A tryptophan on a surface loop marks one edge of the binding site on the target, a DinB family protein from Paenibacillus. Nearby helices supply aromatic rings, histidines and acidic side chains. The binder is a 64-residue minibinder. All structures and binding effects described here come from computation rather than experiment.

Target sequence: MSAELEPLLVVFKEWVEFARSLQEQSEDIWNSSLEEGKWTIKDIVCHIMLWDKYFYEEAVHKMATGQPVALELGDFDEFNKQAMVYAKTISIQELVDKAVFYREAIISDIRTMPAHVIEQNSKDPSNKFNLTEYLHDFIWHDQHHINPIKDFLN

Starting binder sequence: RLTKVQTERELMRVQIRNPPIGYLSFLSEAEIAALEAEKRRLKRKLRRYNNGELTDNPDDEDDD

Backbone model:
């Protein structure tokens, strides 16, 4: 594992503790919209979990196991709409379990990757998936979603 | 000038930052409009790559 990524992984893992902390909230809070007509807290957690699942299965774990990364992303808006449908079918407990599982699986794969795999990925502009860009983007993405939830709960 | 792959990565990054429909965002209306405009621009550039109108050749004209 590249030592340069460890500070990013520490921040990236903060999602795990935040998702667990939400288990203290009532089901009514989980089903609350941050503003009328907007996503609920449950929708937001499911949104982050499903993106973690996608990038784990299609990118990070493939890198970790020596498989090619193709990343054939369609329309993000359609993916996000389907995430909201899924949120209606999953229990809060199962959602938190999956959110923790996929985030920890991503971090574990990155920490156990040989440093040369990480270095070659970050230096090759022809790769469809850049691991360092991914970490920076999704750390920002996490904070973008978490901050409104924190404001709502305070 | 971005290659095709770099354009795909940049589109992914723009879509990550762009609030989904129905999401409460701290971004201003102007910031959201700029992200939507950039998303449309990058999608148009990718269509040009996919149609053969652009290549990764640095001599190709880039109208964005």
């Amino acid at each position: 594992m590249s030592a340069e990524l460890e500070p990013l992984l520490v921040v990236f893992k903060e999602w795990v503790e935040f998702a667990r902390s939400l288990q203290e909230q009532s089901e009514d809070i989980w089903n609350s919209s941050l503003e009328e007509g907007k996503w609920t807290i449950k929708d937001i957690v499911c949104h982050i979990m499903l993106w973690d699942k996608y990038f784990y299965e299609e990118a990070v774990h493939k890198m970790a196991t020596g498989q090619p990364v193709a990343l054939e992303l369609g329309d993000f808006d359609e993916f996000n709409k389907q995430a909201m449908v899924y949120a209606k079918t999953i229990s809060i407990q199962e959602l938190v379990d999956k959110a923790v599982f996929y985030r920890e699986a991503i971090i574990s794969d990155i920490r156990t990757m040989p440093a040369h795999v990480i270095e070659q990925n970050s230096k090759d502009p022809s790769n469809k998936f850049n691991l360092t860009e991914y970490l920076h983007d999704f750390i920002w993405h996490d904070q973008h979603h978490i901050n409104p939830i924190k404001d709502f709960l305070n | 000038r971005l290659t095709k792959v770099q354009t795909e990565r940049e589109l992914m990054r723009v879509q990550i930052r762009n609030p989904p429909i129905g999401y409460l965002s701290f971004l201003s209306e102007a910031e959201i409009a700029a992200l939507e405009a950039e998303k449309r621009r990058l999608k148009r550039k990718l269509r040009r790559y996919n149609n053969g109108e652009l290549t990764d050749n640095p001599d190709d004209e880039d109208d964005d």

The binder lays its first helix against the target, and the following loop runs past the target's Trp39, His144 and His145. Each trial swaps one or two binder residues and is compared with the baseline, the best design so far.

## Trial 1: Arg9Leu and Arg17Ile

Both swaps lie in the first helix. Arg9 forms a salt bridge with the target's Glu133, hydrogen-bonds to the backbone of Pro125 and Asn127, and rests against Lys128. Arg17 lies on the target's Trp140. Predicted binding is reduced, and the variant has no reliable placement. Short aliphatic side chains cannot reproduce arginine's reach or polar bonds, but either swap could be responsible.

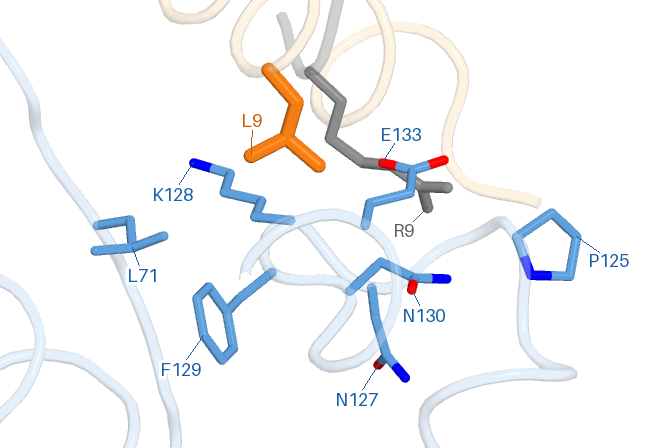
Arg9Leu, overlaid on the earlier pose near the target's Pro125, Asn127 and Glu133, with the old side chain gray, the new one orange and target residues blue. These views use one predicted model apiece and draw its polar contacts as dashes; a bond that most other predictions lack is treated as absent in the text.

## Trial 2: Arg17Tyr and Phe26Leu

Helix residue Arg17 contacts the target's Trp140, while loop residue Phe26 only grazes His144. The pair is computed to be unfavorable, and the binding geometry becomes uncertain. Losing arginine against the tryptophan ring is one possible cause, although neither swap is tested alone.

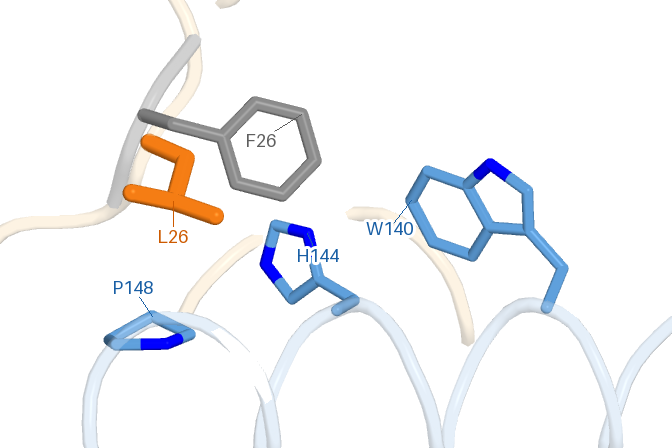
Phe26Leu, overlaid on the earlier pose beside the target's Trp140, His144 and Pro148.

## Trial 3: Met12Tyr

Met12, in the first helix, sits against the target's Phe55 and Phe76. Tyrosine here is predicted to be neutral, and the baseline stands. The ring keeps Phe55 and exchanges Phe76 for Leu73, which suggests an even trade of hydrophobic contacts.

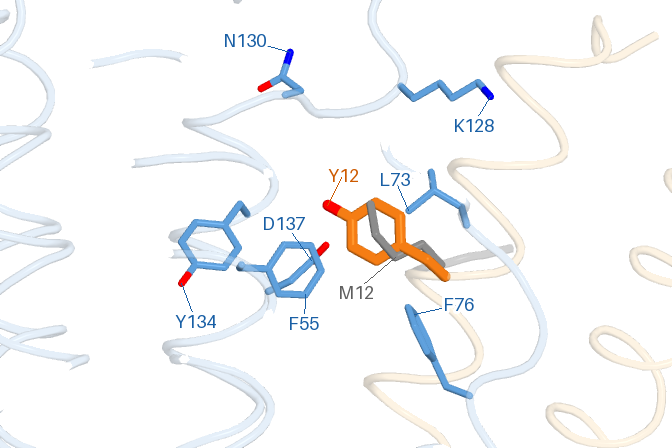
Met12Tyr among the target's Phe55, Leu73 and Phe76.

## Trial 4: Pro20His

Loop residue Pro20 nestles against the target's Trp39 and Asn80. With histidine in its place, predicted binding is essentially unchanged, so the swap is not kept. His20 only brushes the target's Asp77, and the binder's Leu27 loses touch with His144. The contacts do not explain why these losses cost so little.

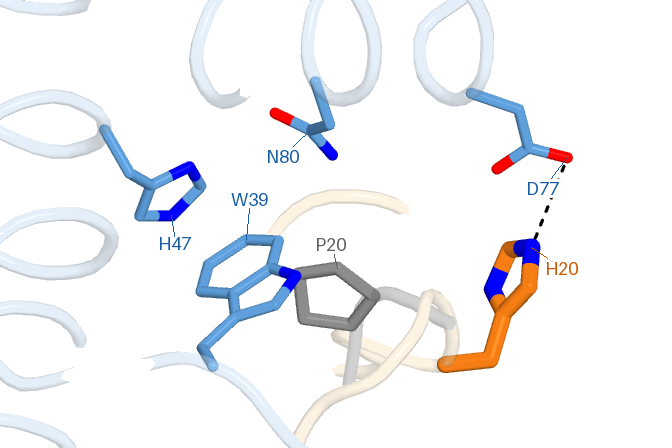
Pro20His near the target's Trp39, Asp77 and Asn80.

## Trial 5: Arg9Met and Leu27Phe

This trial replaces Arg9, with its bonds to the target's Glu133 and nearby backbone, and loop residue Leu27, which leans on His144. Computed binding goes down, and no dependable pose emerges. Methionine lacks arginine's hydrogen-bond donors and phenylalanine needs more room than leucine, but their effects cannot be separated.

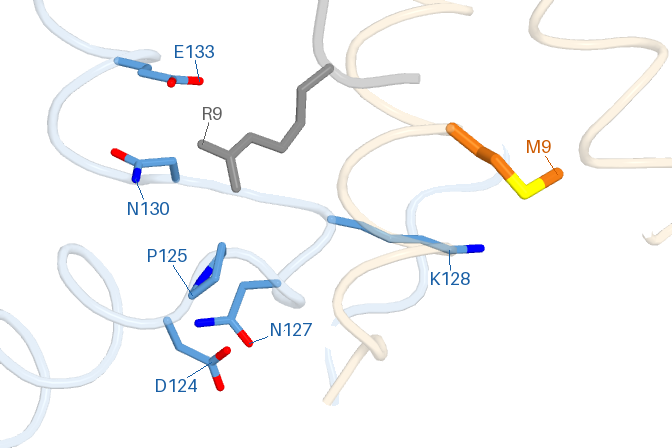
Arg9Met, overlaid on the earlier pose near the target's Asn127, Lys128 and Glu133.

## Trial 6: Glu8Arg and Arg9His

In the first helix, Glu8 makes marginal contact with the target's Lys128, and Arg9 spans the same lysine, the adjacent backbone and Glu133. The modelled interaction gets weaker, leaving the binder's position unresolved. Histidine may be too short to replace Arg9, or the new Arg8 may repel the target's lysine.

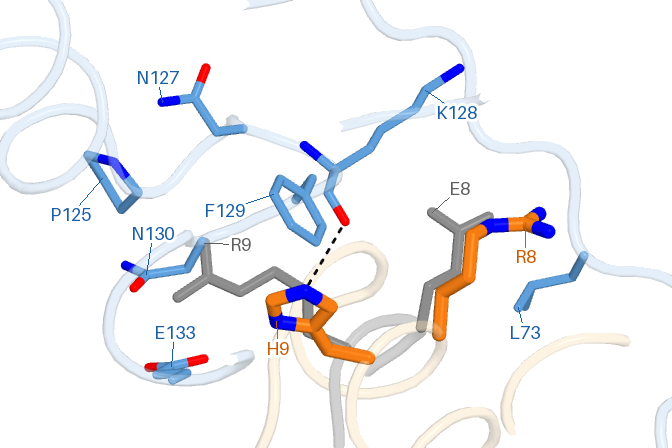
Glu8Arg and Arg9His near the target's Leu73, Lys128 and Glu133.

## Trial 7: Glu8Ile

Glu8, which scarcely reaches the target's Lys128, is now swapped alone. Predicted binding is about the same, and the baseline keeps glutamate. Ile8 contacts the target's Leu73 and Lys128, so extra nonpolar contact at this edge appears to add little.

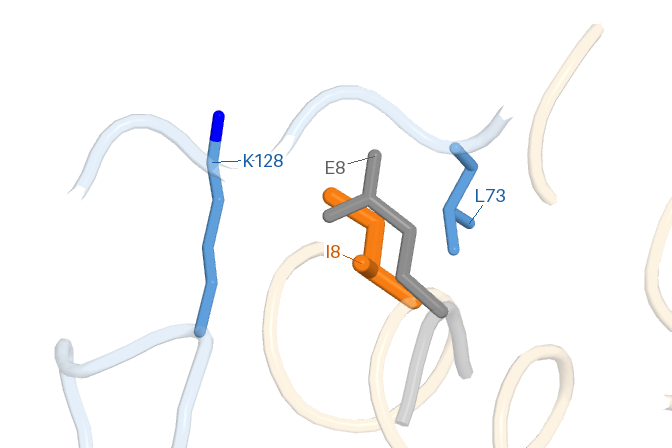
Glu8Ile beside the target's Leu73 and Lys128.

## Trial 8: Arg13Met

Arg13 extends from the first helix to lie against the target's Asp137 and form a salt bridge with it. The swap is predicted to be deleterious, and the complex cannot be modelled with confidence. Methionine is long and flexible but uncharged, so this single swap points to the charge pair as important.

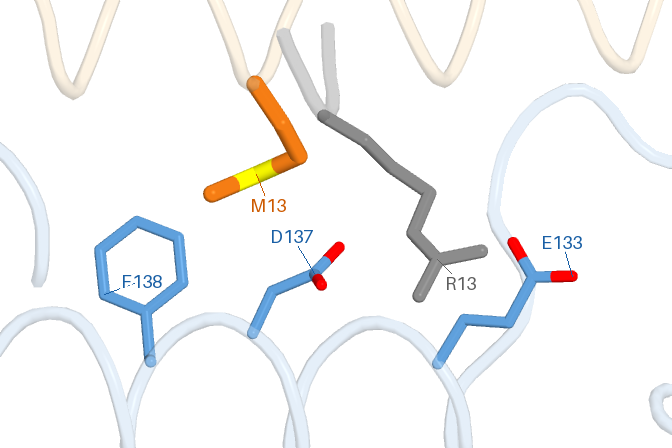
Arg13Met near the target's Glu133, Asp137 and Phe138.

## Trial 9: Leu24Met

Leu24, in the binder's loop, touches the target's Lys38. The modelled interaction holds steady, and the swap is set aside. Met24 contacts the target's Glu35 instead, while the binder's Glu8 gains Leu73 and its Leu27 loses His144. One nonpolar side chain seems as good as the other beside these charged residues.

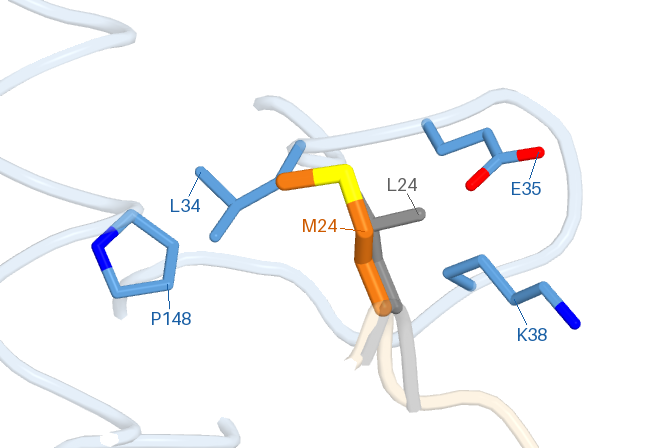
Leu24Met beside the target's Glu35 and Lys38.

## Trial 10: Arg13Val and Tyr23Leu

Helix residue Arg13 pairs with the target's Asp137, and loop residue Tyr23 lies against His144 and His145. Together the swaps are computed to be unfavorable, with no trustworthy pose. Losing the Arg13 salt bridge could be enough, as trial 8 suggests, so the cost of removing the tyrosine is unknown.

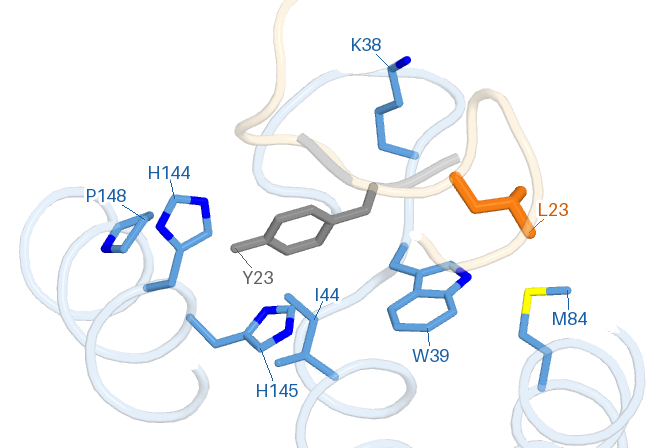
Tyr23Leu near the target's Trp39, His144 and His145.

## Trial 11: Phe26Gln

Loop residue Phe26, with its faint contact to the target's His144, becomes glutamine. Predicted binding is greatly improved, and this variant becomes the baseline. Gln26 settles against the target's Pro148. A flexible polar side chain may suit the surroundings, which include the target's Asn147 and Asp151, better than a bulky ring, though the new contact hardly explains so large a gain.

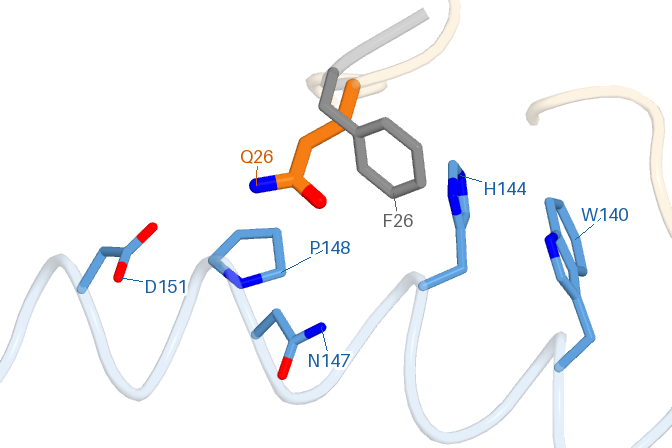
Phe26Gln near the target's His144, Asn147, Pro148 and Asp151.

## Trial 12: Gln6Glu and Met12Phe

Both positions are in the first helix. In the new baseline, Gln6 skims the target's Pro125, and Met12 contacts Phe55, Leu73 and Phe76. Computed binding goes down sharply, and neither swap is kept. Glu6 finds no lasting partner, Phe12 meets the target's Phe55, Phe76 and Phe138, and the binder's Ile16 loses Phe55. An added negative charge near an acidic surface or a shift in packing could be at fault.

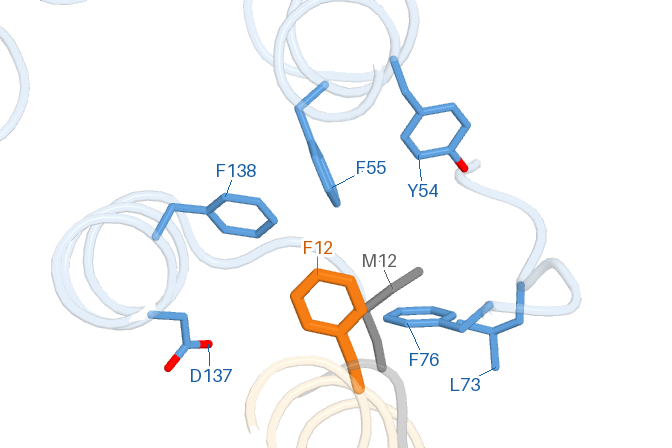
Met12Phe among the target's Phe55, Phe76 and Phe138.

## Trial 13: Gln26Arg

Gln26 rests on the target's Pro148. With arginine at this loop position, the modelled interaction gets stronger, and the swap enters the baseline. Arg26 retains the proline contact and adds a salt bridge to the target's Asp151, the likely source of the gain.

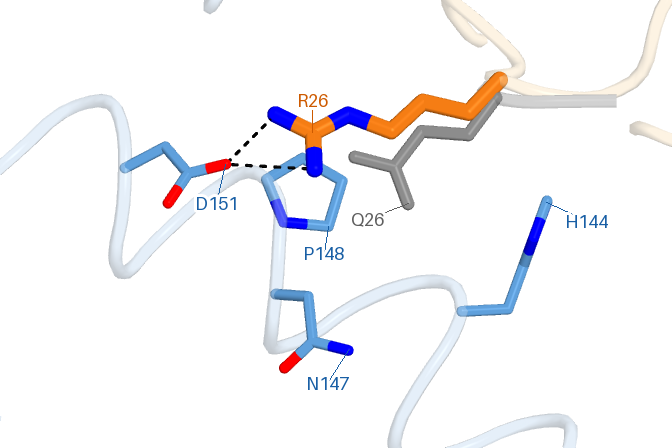
Gln26Arg beside the target's Pro148 and Asp151.

## Trial 14: Glu10Gln and Leu24Asp

Helix residue Glu10 has no persistent target contact, while loop residue Leu24 now touches the target's Glu35 and Lys38. The pair is predicted to be beneficial, and both swaps are carried forward. Gln10 also has no steady partner. Asp24 keeps both neighbors, with a charge that complements Lys38 but sits close to the like-charged Glu35, and the binder's Ile16 gains the target's Asp137. These mixed contacts do not reveal which swap helps.

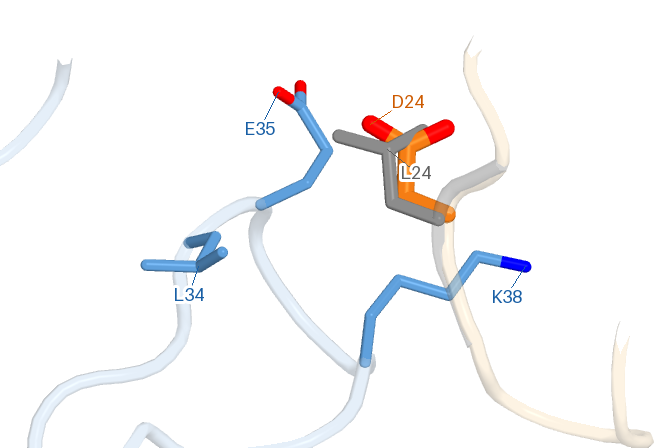
Leu24Asp beside the target's Glu35 and Lys38.

## Trial 15: Met12Phe and Asn18Leu

In this baseline, helix residue Met12 touches only the target's Phe55, and loop residue Asn18 has no stable contact. Computed binding goes up, and both swaps join the baseline. Phe12 fits among the target's Trp51, Tyr54, Phe55, Leu73 and Phe76, while Leu18 remains without a steady partner. The binder's Ile16 trades Asp137 for Trp51, and its Tyr23 loses a hydrogen bond to the His144 backbone.

Fuller aromatic packing is a plausible reason, but Met12Phe is never tested alone. Its opposite showing in trial 12 implies that the accompanying swap or the baseline matters.

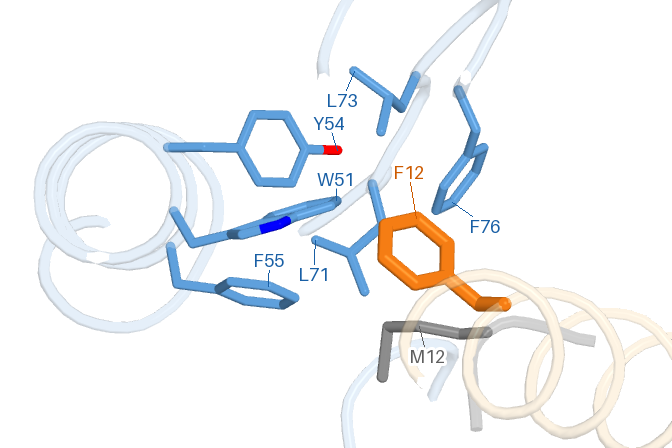
Met12Phe among the target's Trp51, Tyr54, Phe55, Leu73 and Phe76.

## Trial 16: Arg9Tyr

Arg9 still bonds to the target's Glu133 and the backbone of Pro125 and Asn127, and touches Lys128. Tyrosine is predicted to be neutral, so arginine stays. Tyr9 lies against the target's Leu71, Lys128, Phe129 and Asn130. The binder's Thr3 and Gln6 now contact Pro125, with Thr3 hydrogen-bonding to its backbone. These gains may offset the lost bonds, so arginine does not appear indispensable, at least in this baseline.

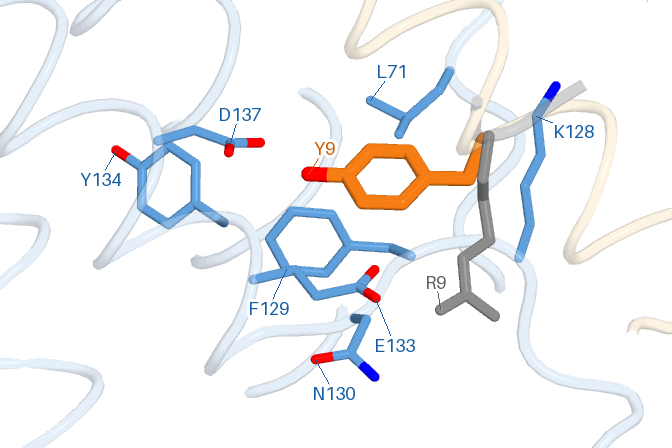
Arg9Tyr near the target's Leu71, Lys128, Phe129 and Asn130.

## The best design and what the target favors

The best design is that of trial 15, carrying Glu10Gln, Met12Phe, Asn18Leu, Leu24Asp and Phe26Arg. Its predicted binding is greatly improved over the start, and its interface is modelled with confidence.

Final binder sequence: RLTKVQTERQLFRVQIRLPPIGYDSRLSEAEIAALEAEKRRLKRKLRRYNNGELTDNPDDEDDD

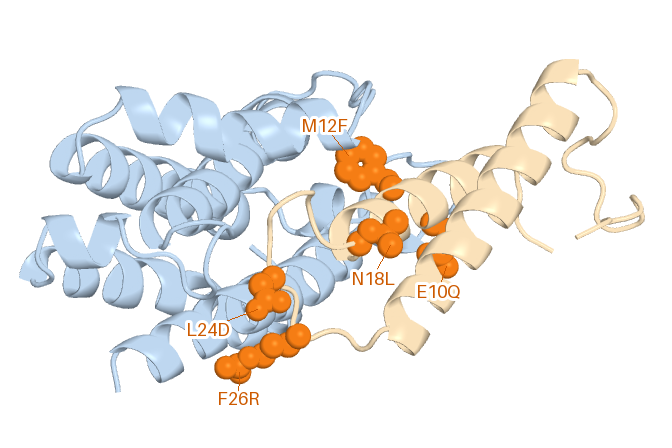
The whole final complex, with the target pale blue, the binder pale orange and side chains that differ from the start as orange spheres.

The predictions favor positive charges that reach the target's acidic residues. The clearest cases are the binder's Arg13, which pairs with Glu133 and Asp137 in the final model, and Arg26, which pairs with Asp151. Position 9 accepts arginine for polar bonds or tyrosine for broad packing.

The target's aromatic patch around Trp51 and Phe55 takes hydrophobic side chains at binder positions 12 and 16, with phenylalanine at 12 depending on context. The binder's Arg17 covers Trp140. In its loop, the backbone of Ile21 and Gly22 hydrogen-bonds to the target's Trp39, and Tyr23 contacts that ring and bonds to His145, although none of these residues is tested alone. Positions 8, 20 and 24 tolerate the single swaps tried.

The predictions argue against removing the charge at position 13 or keeping phenylalanine at 26. With less certainty, because the swaps came in pairs, they also disfavor leucine, methionine or histidine at 9, replacing Arg17, and glutamate at 6.